The target is a bacterial 7,8-dihydroneopterin aldolase: MRARRGADGGPGYRGAVTVTVELYGLEVAGAHGVEEEERRRPQPFLYDLWLEVPDAATSDRLEATVDYRDVVSCVQEVSAGRQFQLLEAMAAAVADALVDGFELEAARVRVRKPSVRLEASVEWTAATVERRRP

The starting binder is a nanobody, numbered sequentially along its chain: EVQLQASGGGFVQPGGSLRLSCAASGATRSIPLMGWFRQAPGKEREFVSAIGSRYTDTHYYADSVKGRFTISRDNSKNTVYLQMNSLRAEDTATYYCAWISNAANLDEADYWGQGTQVTVSS

In silico complex, binder last:
Amino acid sequence: MRARRGADGGPGYRGAVTVTVELYGLEVAGAHGVEEEERRRPQPFLYDLWLEVPDAATSDRLEATVDYRDVVSCVQEVSAGRQFQLLEAMAAAVADALVDGFELEAARVRVRKPSVRLEASVEWTAATVERRRP
Amino acid sequence: EVQLQASGGGFVQPGGSLRLSCAASGATRSIPLMGWFRQAPGKEREFVSAIGSRYTDTHYYADSVKGRFTISRDNSKNTVYLQMNSLRAEDTATYYCAWISNAANLDEADYWGQGTQVTVSS
Repeated sequence: MRARRGADGGPGYRGAVTVTVELYGLEVAGAHGVEEEERRRPQPFLYDLWLEVPDAATSDRLEATVDYRDVVSCVQEVSAGRQFQLLEAMAAAVADALVDGFELEAARVRVRKPSVRLEASVEWTAATVERRRP
Repeated sequence: EVQLQASGGGFVQPGGSLRLSCAASGATRSIPLMGWFRQAPGKEREFVSAIGSRYTDTHYYADSVKGRFTISRDNSKNTVYLQMNSLRAEDTATYYCAWISNAANLDEADYWGQGTQVTVSS
């Protein structure tokens, strides 16, 4: 009897392993912001990424799951290829590009803006978006 | 280093169509945008169109060509196309393929391909 039960936790089941590949503090300069002045020159933005990869844990080849160099290029190209007004839109565009470009199960993206000017002392503001593959 | 090879220019009657191609070759890293500029005799070089990378679906057009020109990219061949429809005499120019490093500065390019002549005349 073939063990379809192995996929759902029965005898002979090898549990699916979900691996999240993480990258923190990716600095990318971009001409983004609500104010037109902010869009005239690049400002630093920090990207934090959580990438859910399929079947990565079944291979003892970590470099074969997601190439960090390509991930960095993807973020840089999304930032350079469009001017955004809102952190939410930036995070969504990056998450979409990562899920689609790397066939991820999910991507969670946080974009931090450390150069914000507010009346109070604030270290940074951010938006986080998670996109899941349908 | 990136080399750009533009092709597809030619002679066409008003109302006609042409398709330009620009292939990028060489040791390539990130190419955020590829696009087209044109220069008519006695005029300044002007932006025509640009397209984002394989990770984005962003398209840019000069107002003078919107609705008539369509830019597209074939990522498997690292090639950008400019479909030019409803051509007019004022579209006559040398068309240059270019690498554009940032959408914030579409009117400048970091690299230029060889130009290809487009002539629209009866």

The site is a target helix containing Glu77 and ending at Ala80 and Gly81, together with the loop that follows. The nanobody's Ser30 in CDR1 and Ser53 in CDR2 hydrogen bond to Glu77, while its Tyr55 lies against the helix. At the helix end, binder Thr58 and Tyr60 bond to the backbone of Gly81, and CDR3 meets target residues Ala80 to Gln83. All structures and outcomes here are computed predictions, not measurements.

What happens if the starting nanobody takes Pro32Trp in CDR1 and Tyr55Ser in CDR2?

Result: The variant is far less likely to bind, by the model. Pro32 originally rests on target Ala80, and Tyr55 on Cys74 and Glu77, but the variant cannot be placed reliably. Crowding at 32 or losing the ring at 55 could be responsible.

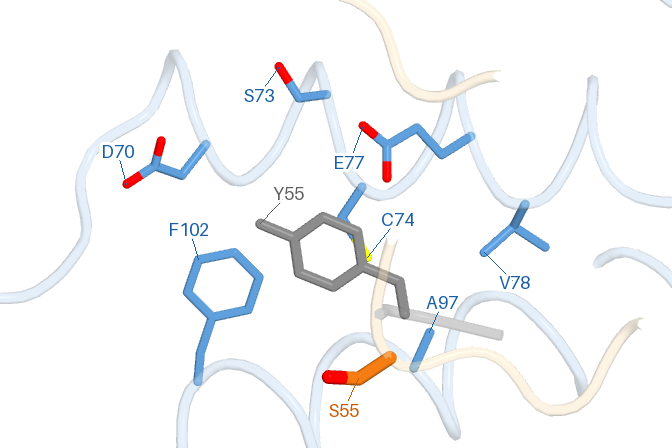
Tyr55Ser is overlaid on the earlier pose near target Cys74 and Glu77, with the old side chain gray, the new one orange and target residues blue. Here and below, any dashes link polar atoms that lie close in one sampled model; the text goes by what most predictions agree on, which may be fewer bonds.

How does the nanobody respond to Thr58Gly in CDR2 with Ala103Val in CDR3?

Result: The pair is predicted to impair binding, and its pose is uncertain. Glycine removes the side chain that bonds to target Gly81 and touches Arg82. Branched valine may also fit poorly where Ala103 makes a close backbone hydrogen bond with target Ala80.

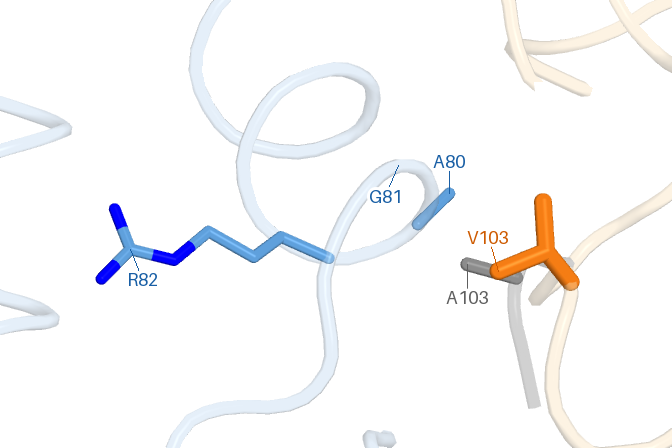
Ala103Val is shown with target Ala80, Gly81 and Arg82.

What about Ser30Asp in CDR1 alongside Ala104Val in CDR3?

Result: By the model, binding becomes much less likely. No dependable structure emerges, but aspartate would put a negative charge where serine bonds to the negative target Glu77. Valine also adds bulk where Ala104 meets target Gln83, so the cause is not isolated.

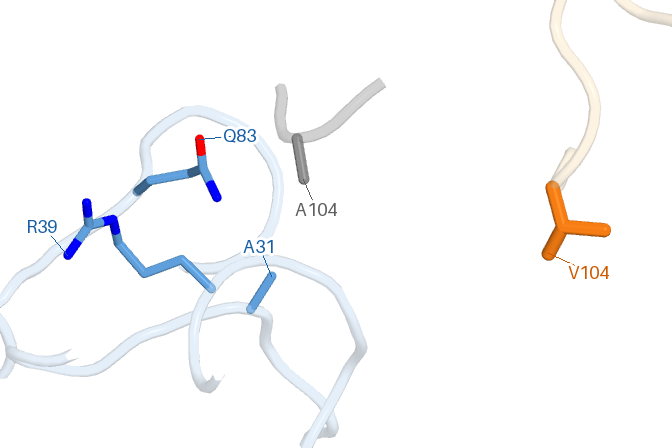
Ala104Val is overlaid on the earlier pose near target Ala31, Arg39 and Gln83.

What do Ser53Trp and Tyr55Met, both in CDR2, do together?

Result: They are predicted to impair binding. Met55 spreads across target Asp70, Ser73, Cys74, Glu77 and Phe102, and CDR2 gains backbone hydrogen bonds to Glu77. However, Trp53 loses serine's bond to Glu77, and binder Thr58 lets go of Gly81 and Arg82. Those losses may outweigh the gains.

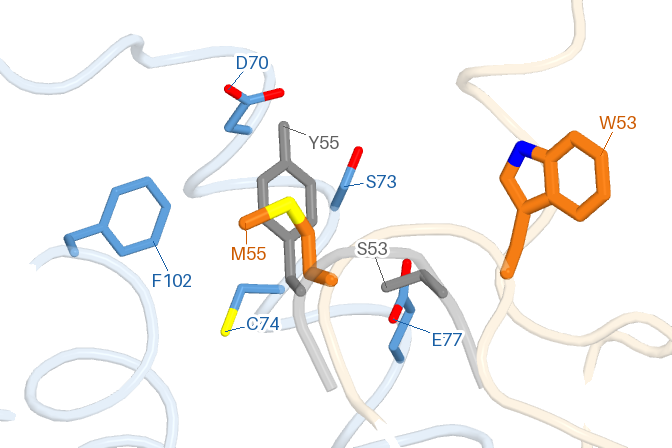
Tyr55Met and Ser53Trp are shown near target Cys74, Glu77 and Phe102, with the old binder overlaid on the new pose.

How does Leu33Arg in CDR1 fare alone?

Result: It is predicted to impair binding severely. Leu33 sits against target Gly81, and with arginine the model finds no convincing arrangement. A long, charged side chain probably suits this close contact less well than a hydrophobic one.

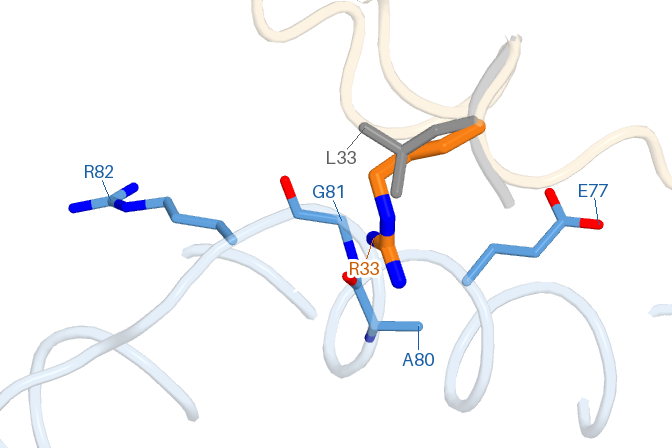
Leu33Arg is overlaid on the earlier pose near target Ala80, Gly81 and Arg82.

What follows from the single CDR1 change Ser30Glu?

Result: The nanobody is far less likely to bind, by the model. Its new contacts are uncertain, but an acid replaces the hydroxyl that bonds to target Glu77. Charge repulsion would fit both this variant and the one containing Ser30Asp.

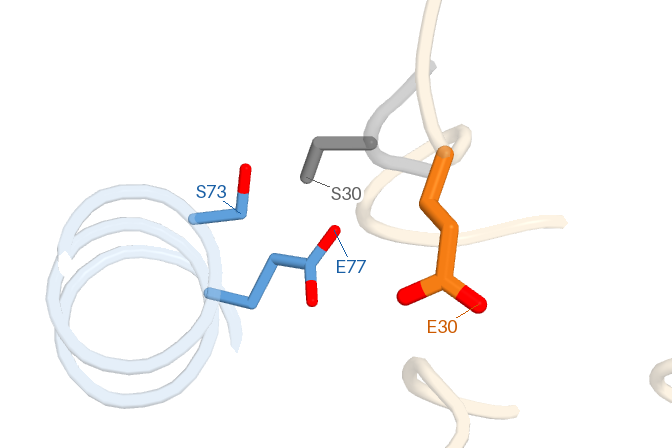
Ser30Glu is shown with target Ser73 and Glu77.

What if Ile31Asn in CDR1 is paired with Asn102Thr in CDR3?

Result: These changes are predicted to impair binding greatly. Ile31 only grazes target Glu77, as Asn102 does Ala80, and the variant has no reliable pose. The contacts do not explain the drop.

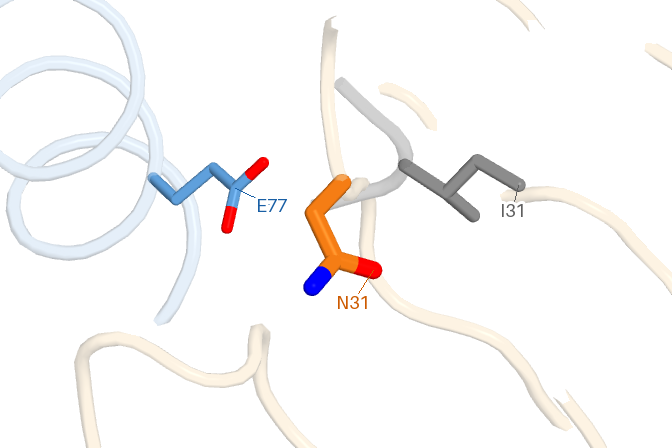
Ile31Asn is overlaid on the earlier pose beside target Glu77.

With the starting nanobody still the working design, what do Ser30Asn in CDR1 and Ser53Asn in CDR2 bring?

Result: The variant is more likely to bind, by the model, and becomes the working design. Asn30 leaves target Glu77 and brushes Ser73 and Gln76, while Asn53 holds Glu77 through a backbone hydrogen bond. Binder Arg29 and Arg54 gain backbone bonds to Ser73 and Glu77 respectively, and Tyr55 reaches Ser73, although Thr58 loses its bond to Gly81. The neutral amides may help the loops settle along the helix, but neither can be credited alone.

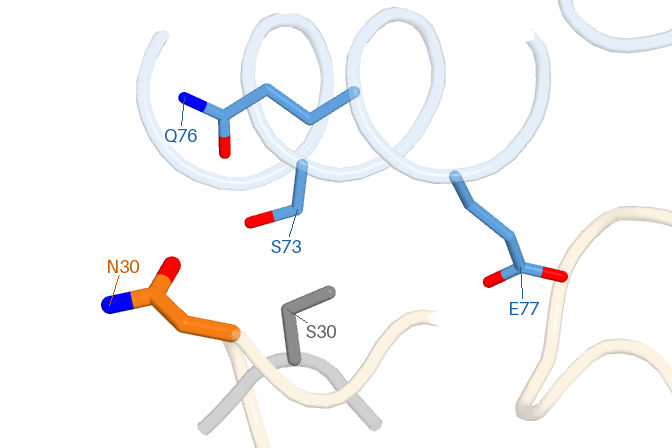
Ser30Asn is shown with target Ser73, Gln76 and Glu77.

What happens when CDR2 takes the reversal Asn53Ser together with Tyr55Arg?

Result: By the model, binding is far less likely, and no clear pose forms. In the working design, Tyr55 covers target Ser73, Cys74, Glu77 and Phe102. Arginine could complement the glutamate, but may be a poor substitute for a ring on this partly hydrophobic patch. Losing Asn53 may also contribute.

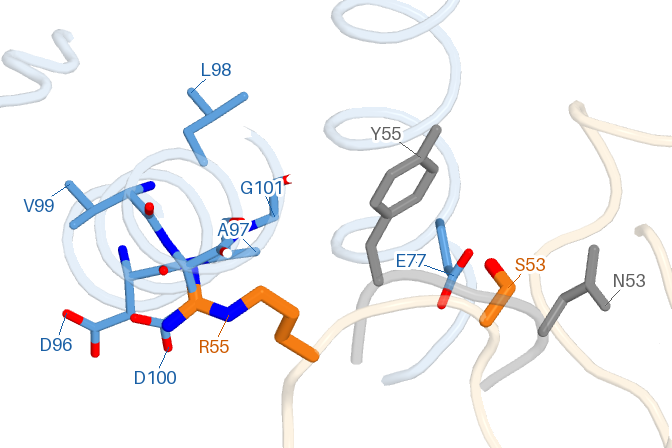
Tyr55Arg and Asn53Ser are overlaid on the earlier pose near target Glu77 and Asp96 to Gly101.

How do two phenylalanines fare, Asn30Phe in CDR1 and Gly52Phe in CDR2?

Result: They are predicted to impair binding sharply. Asn30 lightly touches target Ser73 and Gln76, and Gly52 just reaches Glu77. Light contact need not mean spare room, so the rings may crowd the loops, though the structure is too uncertain to tell.

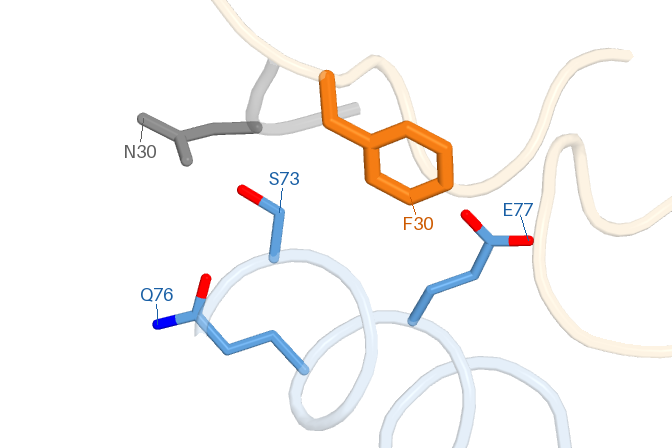
Asn30Phe is overlaid on the earlier pose near target Ser73, Gln76 and Glu77.

What is the effect of Arg29Trp in CDR1 with Thr56Leu in CDR2?

Result: This variant is much less likely to bind, by the model, and cannot be positioned with confidence. Arg29 forms a salt bridge with target Asp70, despite lying against the positive Arg69. Thr56 hydrogen bonds to target Glu77 and touches Val78. The hydrophobic replacements remove both the charge and the hydroxyl, and either loss could matter.

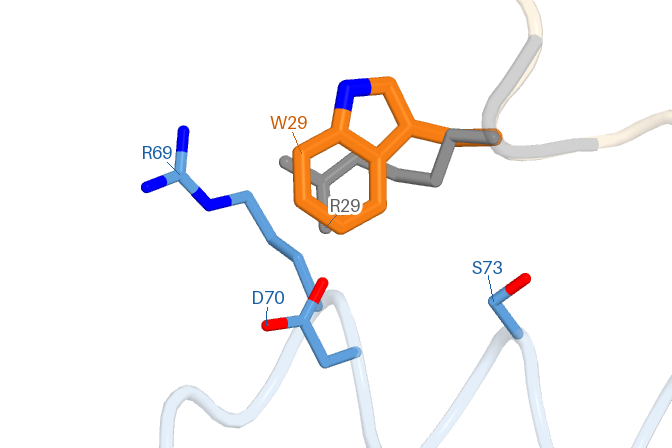
Arg29Trp is shown with target Arg69, Asp70 and Ser73.

What comes of combining Ile31Thr in CDR1 with Asn53Ser in CDR2?

Result: The combination is predicted to impair binding heavily. Thr31 gains a backbone hydrogen bond to target Glu77, where isoleucine has no consistent contact, and binder Thr58 regains its bond to Gly81. Yet Ser53 hardly reaches Glu77, and binder Arg29 loses its contact with Arg69 and its bond to Ser73. A poorer seat along the helix is one plausible reading.

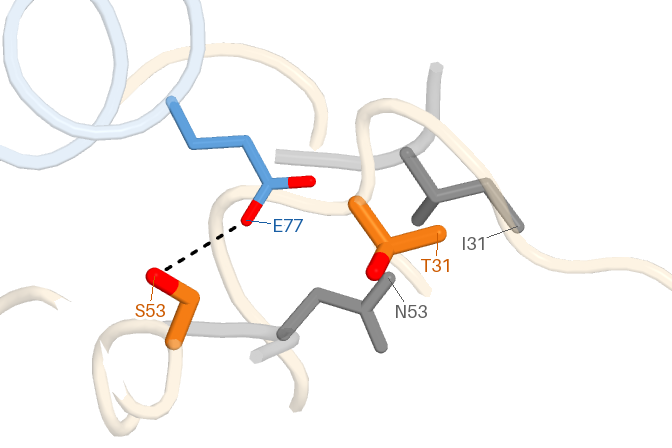
Asn53Ser and Ile31Thr are shown with target Glu77.

What does Tyr55Trp in CDR2 do by itself?

Result: It is predicted to improve binding, and joins the working design. Trp55 keeps the contacts with target Cys74, Glu77 and Phe102, extends to Asp70 and Gly101, and hydrogen bonds to Ser73. Binder Arg54 also gains a salt bridge with Asp70, and Tyr60 settles against Gly81. The broader ring and its NH donor appear to suit this mixed polar and hydrophobic surface.

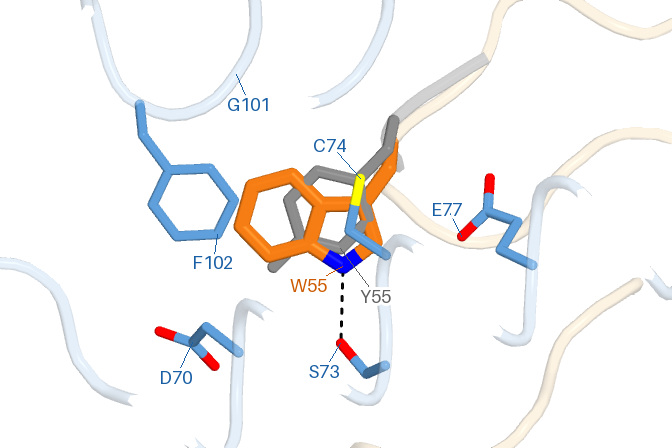
Tyr55Trp is shown with target Asp70, Ser73, Cys74, Glu77, Gly101 and Phe102.

How does the working design respond to Ser101Asn in CDR3?

Result: It is about as likely to bind as before, by the model, so Ser101 stays. Both side chains only skim target Ala80, which probably leaves little to gain or lose.

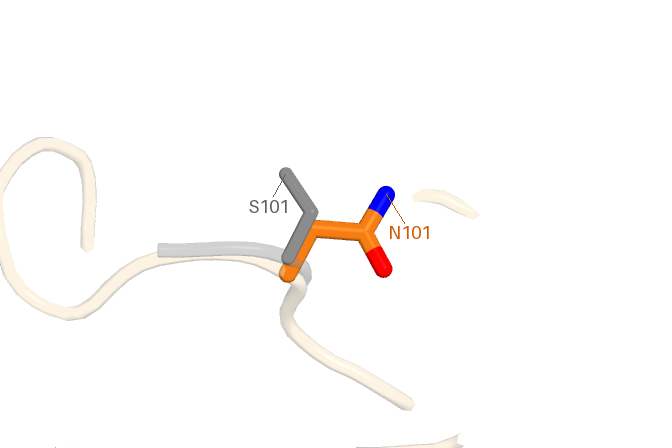
Ser101Asn is shown with no target residue close enough to draw.

What about Trp55Phe in CDR2 together with Ala104Val in CDR3?

Result: The model makes this variant less likely to bind. Phe55 covers much of the same patch but loses target Gly101 and the hydrogen bond to Ser73. Val104 touches target Gln83 just as alanine does. The contacts point toward position 55, although a cost from valine cannot be excluded.

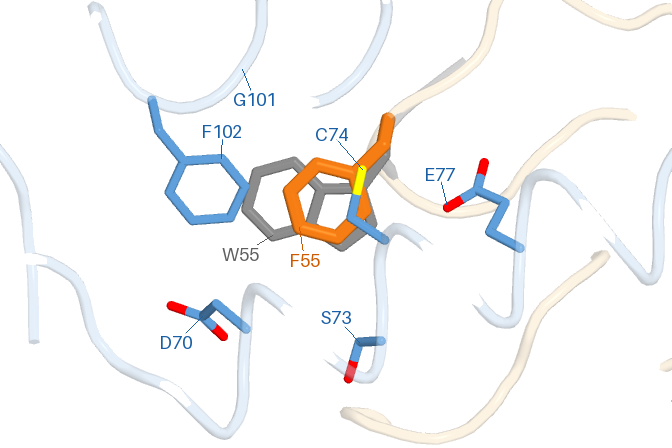
Trp55Phe is shown near target Ser73, Cys74, Gly101 and Phe102.

What happens with Thr58Tyr in CDR2 and Asn102Ser in CDR3?

Result: The pair is predicted to improve binding, and both changes are kept. Thr58 by now scarcely reaches target Gly81, whereas Tyr58 lies across Val78, Gly81 and Arg82. Binder residue 102 stays peripheral, just touching Ala80. The ring's added coverage is the likelier explanation, but no variant separates the two changes.

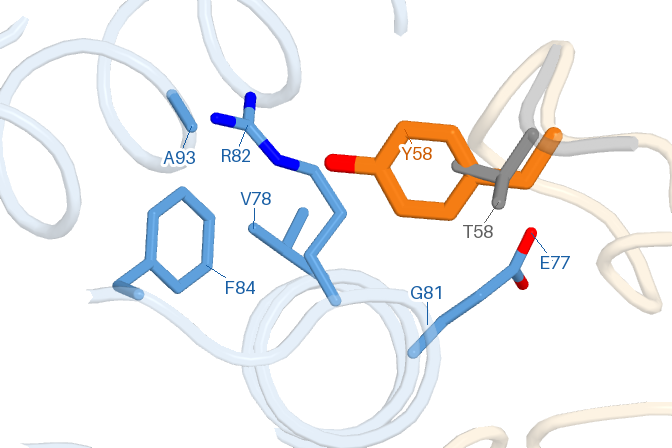
Thr58Tyr is shown near target Val78, Gly81 and Arg82.

The best design carries Ser30Asn, Ser53Asn, Tyr55Trp, Thr58Tyr and Asn102Ser. By the model, it is far more likely to bind than the starting nanobody, and its interface is predicted with confidence.

Its sequence is: EVQLQASGGGFVQPGGSLRLSCAASGATRNIPLMGWFRQAPGKEREFVSAIGNRWTDYHYYADSVKGRFTISRDNSKNTVYLQMNSLRAEDTATYYCAWISSAANLDEADYWGQGTQVTVSS

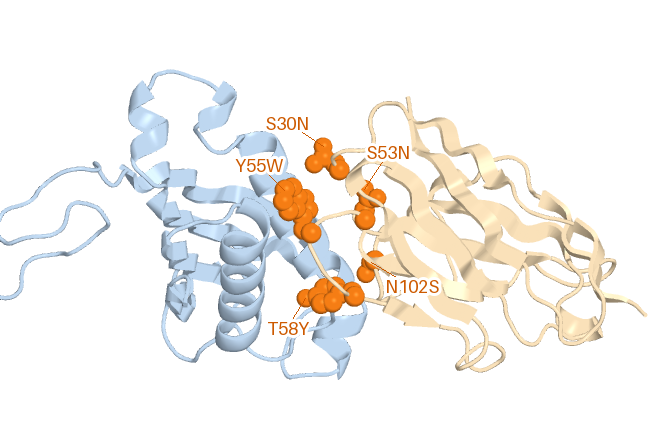
The final complex shows the target in pale blue and the binder in pale orange, with side chains that differ from the start as orange spheres.

Against this target, the predictions favor a binder whose CDR2 grips the helix around Glu77, with backbone hydrogen bonds involving residues 53 to 56. Tryptophan is the preferred residue among those tried at 55, spanning the patch around target Cys74 and Phe102 while bonding to Ser73. Paired changes support tyrosine at 58, over the helix end, and neutral amides at 30 and 53, with Asn30 bonding to target Gln76 in the final complex.

The predictions also favor keeping arginines at 29 and 54 for target Asp70, and a small hydroxyl side chain at 56 for Glu77. Binder Pro32, Tyr60, Ala103 and Ala104 complete the interface from Ala80 to Gln83. The clearest things to avoid are an acid at 30 and arginine at 33. Less certainly, because the changes come in pairs, the predictions disfavor nonaromatic residues at 55, polar replacements for Ile31, large rings at 29, 30, 32, 52 or 53, and valine at 103 or 104.